# Mutations in a nanobody designed against bacterial dihydrolipoamide acyltransferase

Target, bacterial dihydrolipoamide acyltransferase (possibly a single domain): MLKEGMNFTQSKVVKESETAAKVASGALEVFSTPMLIAFMESTAFTLAQKELGEGDTTVGISVNIKHLKANLIGDELTCTATLDKIEGKKLDFSVKVFHGETLVGEGEHSRFIVNEEKFLAKLKK

Starting nanobody (numbered sequentially, not by an antibody scheme): QLQLVESGGGLVQAGGSMRLSCAASRNISLLEMGWHRQAPGKQRELVAKIHGIIENYADSVKGRFTISRDNTKNTVYLQMNSLKVEDTAVYYCAARRISGEEPYWGQGTQVTVSS

Predicted complex (target, then binder):
């Protein structure tokens, strides 16, 4: 059951495919901002998904973050998502990413609880 | 019920490569998928698992094995390179909800690495 104040932490190693050069979001072989956002979103998604019943999931509706430090392929990053607020089906998270003790990025992310089948059915009409 | 069917096992020479596949009977997009293996006389051990964009590997296979998934085909893969005799085992596909329920297991596929 989802409760305000819940958090979840996970780690990943930066892959070549996640660099700005590879995703075409920049020129350098550094961890891209889009993939930083994907990592943050995955963390908040997983936090919520652990508590949701069968057939329910969340979809992302907003992201507002700062990317504060560059990282190289092979760096191990750790992301923590915290569920700050529940408003009906809307979930508001804070997200932080660290490389060791160094803050790499932080911000806010919101998701909406949906039933997977119903959500997809509306899109396929 | 979720059914998992492994394929791709067989005999391979040390230093060779092999790709295992696991076809699921239902949608796997919300599941943690993984590969485990069991050598004769040993306990079943985790080889690799994937959920979302997060991959985890046993130390003994890091740099040699790669897990991947294709959610549109409800299939998960294990690419095994630089195979060693000690990789010989029955390899099992596993699936579970992230909420920590017991895994669903496949029947397994034999991988035999000869010197």
């Amino acid at each position: 059951m989802l409760k305000e104040g819940m958090n979840f932490t996970q780690s990943k190693v930066v892959k070549e495919s996640e660099t700005a050069a590879k995703v075409a979001s920049g020129a350098l072989e550094v961890f891209s901002t889009p993939m930083l956002i994907a990592f943050m979103e995955s963390t908040a998604f997983t936090l919520a998904q652990k508590e949701l019943g069968e057939g329910d999931t969340t979809v992302g509706i907003s992201v507002n973050i700062k990317h504060l430090k560059a990282n190289l392929i092979g760096d191990e990053l750790t992301c923590t998502a915290t569920l700050d607020k529940i408003e009906g089906k809307k979930l508001d998270f804070s997200v932080k990413v660290f490389h060791g003790e160094t803050l790499v990025g932080e911000g806010e992310h919101s998701r909406f609880i949906v039933n997977e089948e119903k959500f997809l059915a509306k899109l396929k009409k | 019920q979720l059914q998992l069917v492994e394929s791709g096992g067989g005999l391979v020479q040390a230093g060779g490569s092999m790709r295992l596949s696991c076809a699921a009977s239902r949608n796997i997009s919300l599941l943690e998928m993984g590969w485990h293996r069991q050598a004769p006389g040993k306990q079943r051990e985790l080889v690799a698992k994937i959920h979302g964009i997060i991959e985890n590997y046993a130390d003994s296979v890091k740099g040699r094995f790669t897990i991947s998934r294709d959610n549109t085909k409800n299939t998960v893969y294990l690419q095994m390179n630089s195979l060693k005799v000690e990789d010989t085992a029955v390899y099992y596909c596993a699936a579970r909800r992230i909420s920590g329920e017991e895994p669903y297991w496949g029947q397994g596929t034999q991988v035999t690495v000869s010197s």

All structures and outcomes here were predicted by computer, and none was measured in an assay.

1. The first trial made p.Ile53Val in the binder's CDR2, where Ile53 lay against target Lys12, Ala38, Phe39 and Ser42. The variant's predicted affinity sank below that of the running best, the starting design. The variant could not be placed on the target with confidence. Valine is one carbon shorter, so it may have underfilled this space between a target strand and helix.

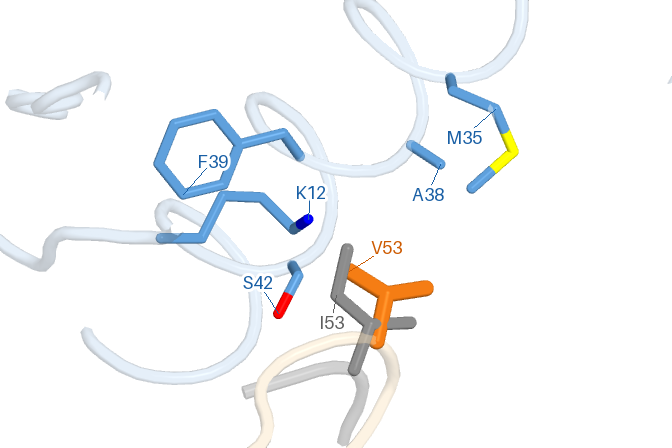
Close-up of p.Ile53Val, with the old side chain in gray, the new one in orange, and target Lys12, Met35, Ala38, Phe39 and Ser42 in blue. Here and below, any dashes link polar atoms that lie close in one sampled model; the discussion ignores those that don't recur across predictions.

2. The mutation p.Leu30Trp replaced a CDR1 leucine that rested on target Phe45 and Gln49. Binding was computed to be weaker than that of the running best. No reliable arrangement of the complex emerged, leaving the tryptophan's contacts unknown. Its large, rigid ring was perhaps too bulky for the helix surface that leucine covered.

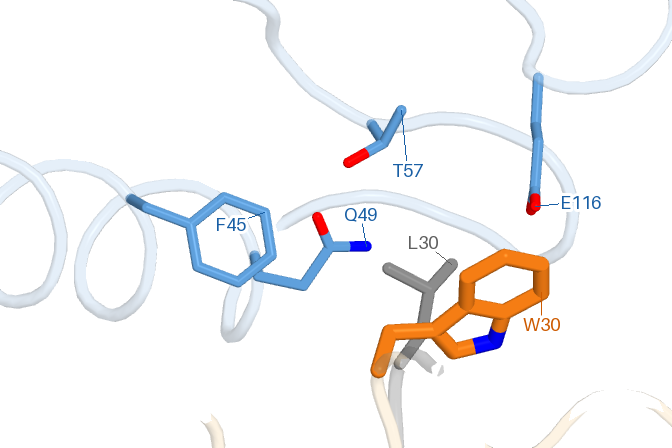
The p.Leu30Trp variant laid onto the earlier design's pose, with target Phe45, Gln49, Thr57 and Glu116.

3. In CDR2, p.Gly52Asn added a side chain where glycine had made no consistent contact with the target. The binder carrying it outperformed the running best in predicted binding, and the mutation was carried forward. Asn52 sat against target Ser42 and hydrogen-bonded to it, while binder Leu30 gained a contact with target Thr57. An amide can donate or accept a hydrogen bond with a serine hydroxyl, and this pairing probably put an unused position to work.

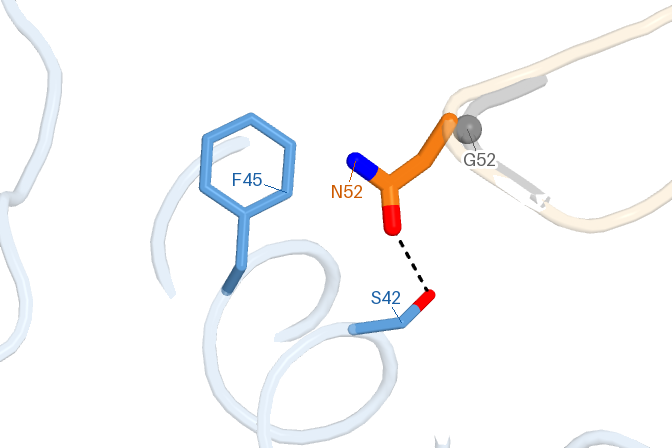
Close-up of p.Gly52Asn with target Ser42 and Phe45.

4. The mutation p.Glu101Thr removed a negative charge from a CDR3 position that had no regular partner on the target. It was predicted to leave binding about unchanged and was not kept. Thr101 found no partner either, which probably explained the result. Elsewhere, binder Leu30 lost its contact with target Thr57, binder Arg97 its hydrogen bond to the backbone of target Leu52, and binder Ile98 its contact with target Thr46, all without evident cost.

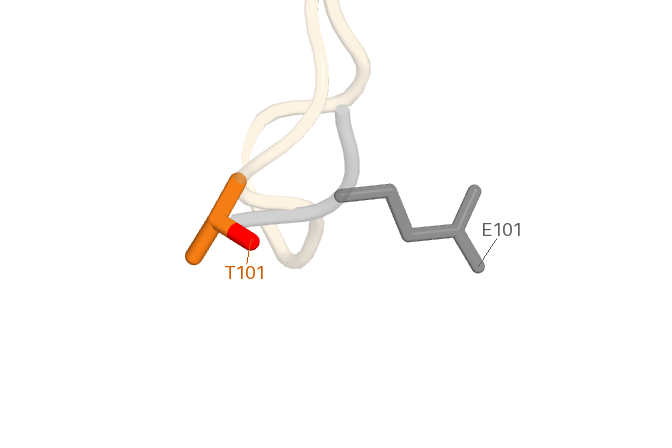
Close-up of p.Glu101Thr, with no target residue near enough to be drawn.

5. Also in CDR3, p.Ile98Val shortened a side chain that lay along target Thr46, Gln49 and Lys50. This lowered the modelled affinity relative to the running best. Val98 made no lasting contact with the target. Isoleucine's extra carbon apparently supplied the reach needed to meet the nonpolar portions of these helix residues, such as the threonine methyl group and the lysine's carbon chain.

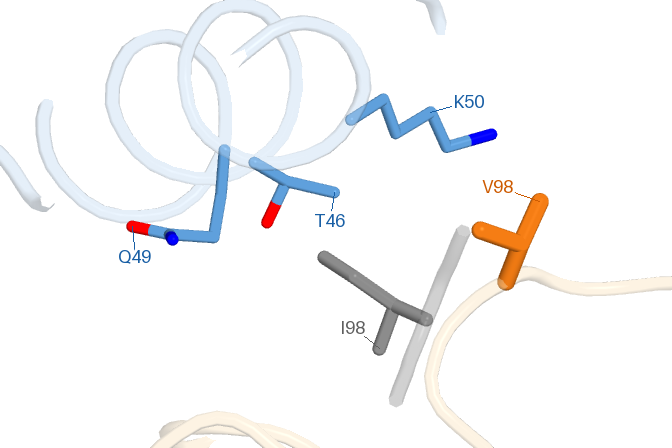
Close-up of p.Ile98Val with target Thr46, Gln49 and Lys50.

6. The mutation p.Glu102Asp shortened an acidic CDR3 residue that did not steadily touch the target. Recognition of the target was expected to continue much as in the running best, and Glu102 was retained. Asp102 also stayed out of the interface. With the charge preserved, there was presumably little difference for the target to register.

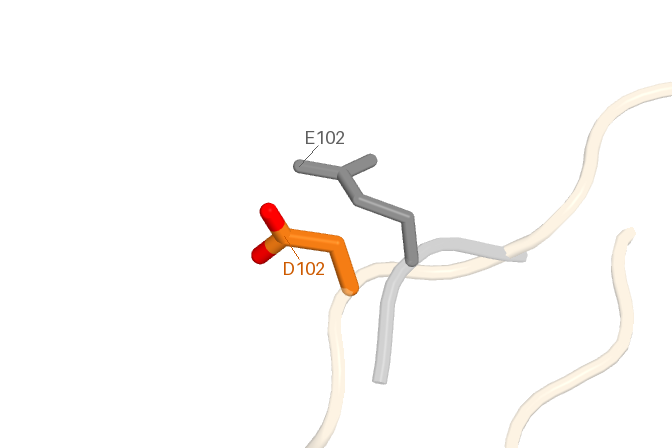
Close-up of p.Glu102Asp, with no target residue within drawing range.

7. In CDR1, p.Asn27Arg replaced an asparagine that only grazed target Glu116. The variant's predicted affinity stayed about level with the running best, so it was not adopted. Arg27 likewise only brushed Glu116, and no salt bridge appeared despite the opposite charges. At the edge of an interface, water competes well for charged groups, which may explain why the pairing brought no clear gain.

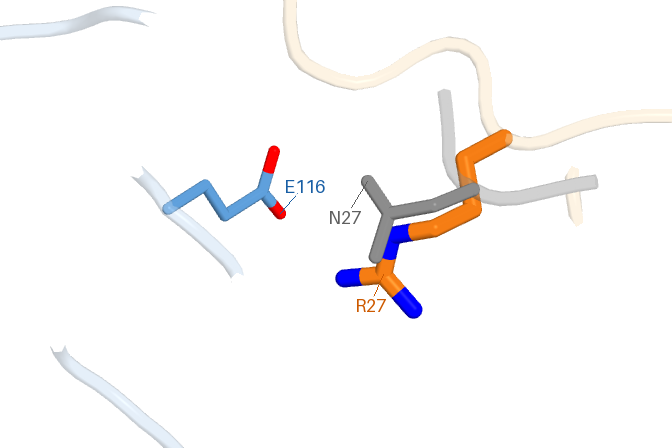
Close-up of p.Asn27Arg with target Glu116.

8. The mutation p.Asn52His changed the CDR2 asparagine that touched and hydrogen-bonded to target Ser42. Computed binding was on par with that of the running best, and Asn52 stayed. His52 preserved both interactions with Ser42 and also reached target Phe45. Binder Arg97 gained a salt bridge with target Glu54 but lost its hydrogen bond to the backbone of target Leu52, and binder Leu30 left target Thr57. Asparagine and histidine probably served equally because each offered Ser42 a polar partner.

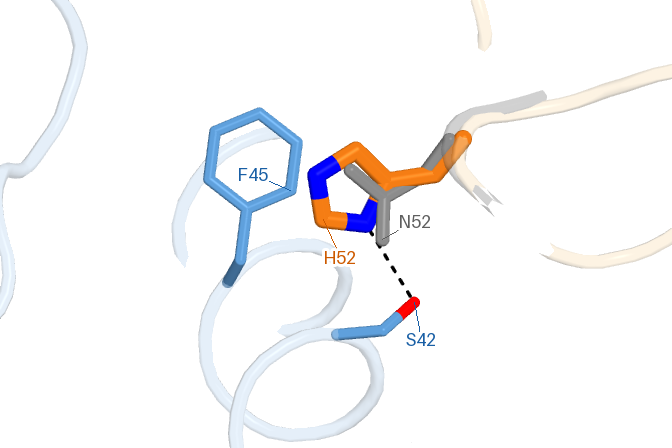
Close-up of p.Asn52His with target Ser42 and Phe45.

9. With p.Ile53Leu, an isomer replaced the isoleucine that met target Lys12, Ala38, Phe39 and Ser42. This binder roughly matched the running best in predicted binding and was not carried forward. Leu53 touched only Ala38 and Ser42. Binder Ile54 also lost target Lys12 and Phe39, and binder Ile98 lost target Thr46. The contacts alone did not explain the level result, but keeping the same volume and hydrophobic character may have been enough.

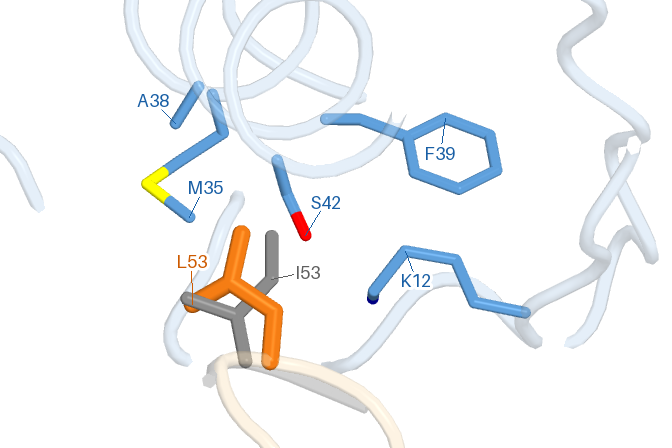
Close-up of p.Ile53Leu with target Lys12, Met35, Ala38, Phe39 and Ser42.

10. The mutation p.Arg97Glu reversed the charge of a CDR3 arginine that hydrogen-bonded to the backbone of target Leu52 and leaned on target Glu54. It was predicted to weaken binding compared with the running best. Glu97 made neither interaction and put a negative charge close to Glu54, so repulsion from this target loop was a likely cause. Packing was also lost between binder Asn52 and target Ser42, and between binder Ile98 and target Thr46.

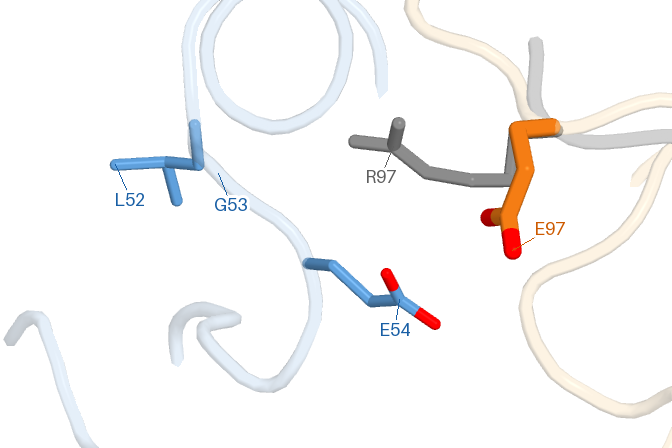
Close-up of p.Arg97Glu with target Leu52, Gly53 and Glu54.

11. This trial made p.Ile53Val in the design carrying Asn52, where Ile53 still contacted target Lys12, Ala38, Phe39 and Ser42. The mutation lowered predicted affinity below that of the running best. As in trial 1, the binder's placement became uncertain. The neighbouring hydrogen bond from Asn52 apparently could not make up for the smaller side chain.

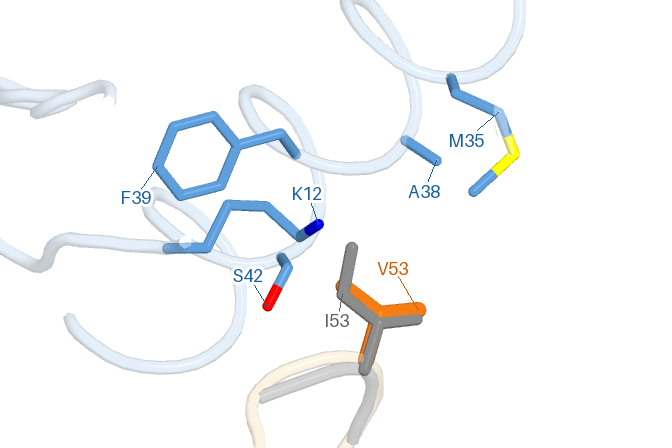
Close-up of p.Ile53Val with target Lys12, Met35, Ala38, Phe39 and Ser42.

12. In CDR2, p.His51Gly removed a ring that, in the running best, lay against target Phe45 and Thr46 and hydrogen-bonded to Thr46. Recognition of the target was predicted to deteriorate. Gly51 had no stable contact, binder Asn52 no longer packed against target Ser42, and binder Ile98 came away from target Thr46 and Lys50. Losing the ring probably left a gap, and glycine's flexibility may have loosened the surrounding interface.

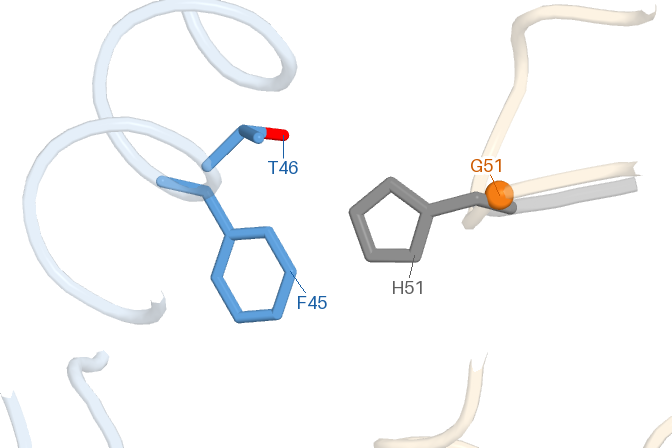
Close-up of p.His51Gly with target Phe45 and Thr46.

13. The mutation p.Ile53Asn put an amide where isoleucine had nestled among target Lys12, Ala38, Phe39 and Ser42. The variant's predicted affinity fell far below that of the running best. There was no trustworthy bound structure from which to read new contacts. Asparagine is shaped much like the tolerated leucine, so polarity was the likelier problem: an amide would give up water for little return beside alanine and phenylalanine.

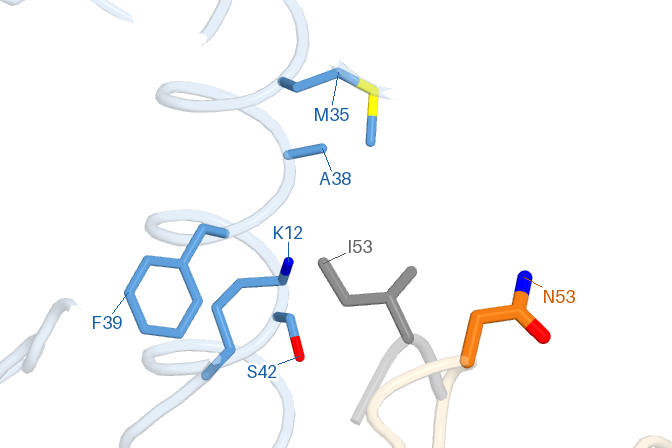
Close-up of p.Ile53Asn with target Lys12, Met35, Ala38, Phe39 and Ser42.

14. At the same position, p.Ile53Phe substituted an aromatic ring for the isoleucine touching target Lys12, Ala38, Phe39 and Ser42. Modelled binding was far weaker than that of the running best. How the variant would sit on the target was again unresolved. Hydrophobicity alone seemed insufficient here, and the ring was probably too large or too rigid for a space that accepted isoleucine and leucine.

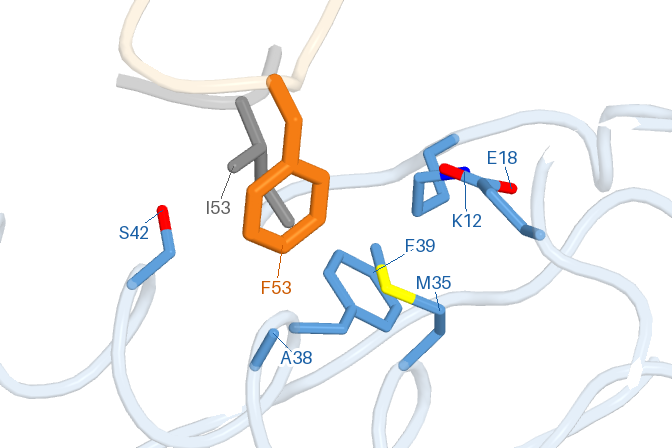
Close-up of p.Ile53Phe with target Lys12, Glu18, Met35, Ala38, Phe39 and Ser42.

15. The mutation p.His51Phe replaced the histidine that rested on target Phe45 and Thr46 and shared a hydrogen bond with Thr46. The binder carrying it far outperformed the running best in predicted binding and took its place. Phe51 kept both packing partners without the hydrogen bond, while binder Ile53 lost its contact with target Ala38. A somewhat larger, nonpolar ring probably suited Phe45 and the Thr46 methyl group better, and cost less to withdraw from water. Together with the glycine result, this suggested that ring packing mattered more here than hydrogen bonding.

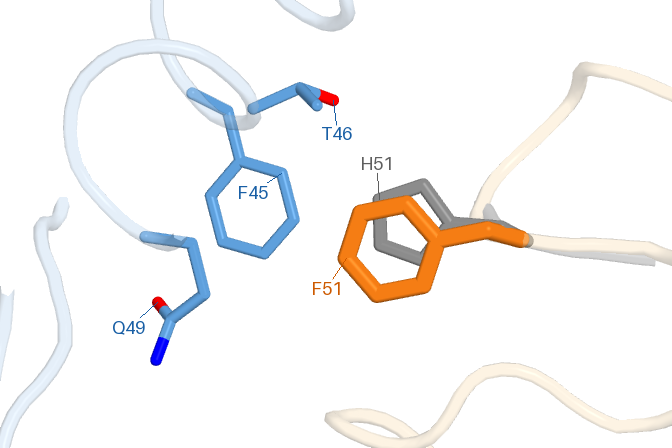
Close-up of p.His51Phe with target Phe45, Thr46 and Gln49.

16. In the design carrying Phe51 and Asn52, p.Asn56Glu added a charge at a CDR2 position with no persistent target contact. It was predicted to leave binding essentially unchanged and was not kept. Glu56 did not engage the target either, so its charge probably faced solvent. Binder Ile54 lost its contact with target Phe39 without a clear penalty.

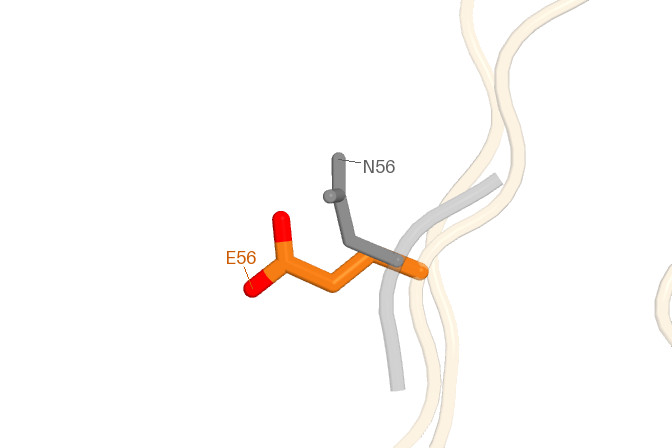
Close-up of p.Asn56Glu, with no target residue near enough to be drawn.

17. The mutation p.Glu101Thr was made in the same running best, where Glu101 still lacked a steady target contact. Recognition was expected to continue about unaltered, and the running best stood. Thr101 remained outside the interface, although binder Ser99 gained a contact with target Lys50. As in trial 4, the choice between these side chains seemed to matter little.

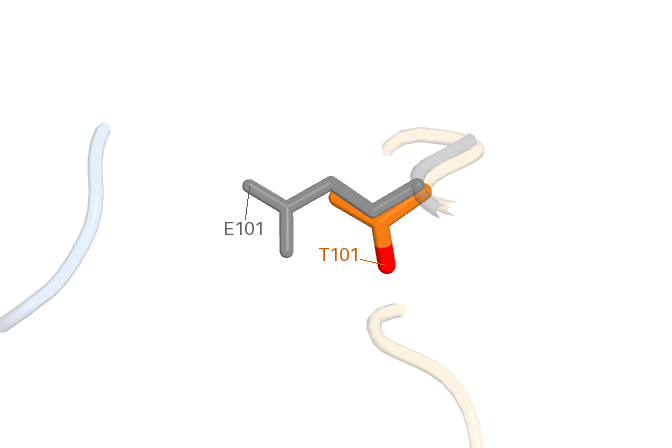
Close-up of p.Glu101Thr, with no target residue within drawing range.

The best design overall came from trial 15 and carried p.His51Phe and p.Gly52Asn. It was predicted to bind far better than the starting nanobody, with moderate confidence in the modelled interface.

Final sequence: QLQLVESGGGLVQAGGSMRLSCAASRNISLLEMGWHRQAPGKQRELVAKIFNIIENYADSVKGRFTISRDNTKNTVYLQMNSLKVEDTAVYYCAARRISGEEPYWGQGTQVTVSS

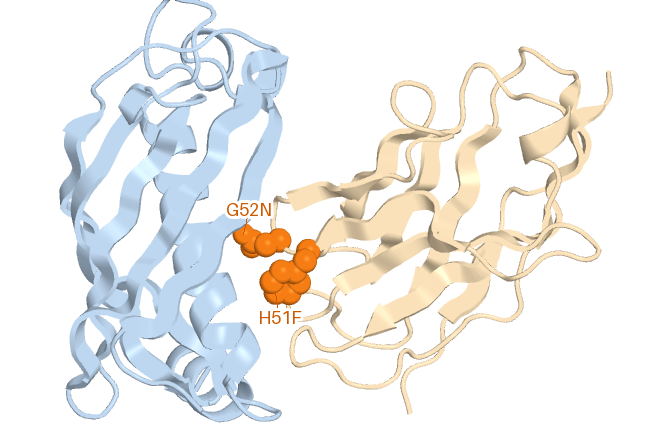
The whole final complex, with the target in pale blue, the binder in pale orange, and the changed side chains, Phe51 and Asn52, as orange spheres.

The predictions favored a binder whose CDR2 fitted closely against the helical target surface around Phe39, Ser42, Phe45 and Thr46. Binder position 51 did best with a nonpolar aromatic ring against target Phe45 and Thr46. Position 52 suited a hydrogen-bond partner for target Ser42, either asparagine or histidine. Position 53 called for an aliphatic side chain the size of isoleucine or leucine. Beside these, binder Ile54 covered target Gln10, Lys12 and Phe39, and binder Glu55 formed a salt bridge with target Lys15, but neither was mutated, so their importance went untested.

Outside CDR2, the predictions favored keeping binder Leu30 against target Phe45 and Thr57, binder Ile98 against target Gln49 and Lys50, and the positively charged binder Arg97 beside target Leu52 and Glu54, though each was compared with only one alternative. They argued against a smaller, polar or aromatic residue at binder position 53, loss of the ring at 51, tryptophan at 30, a shorter side chain at 98 and a negative charge at 97. The mutations tried at 27, 56, 101 and 102, at or beyond the edge of the interface, made little predicted difference.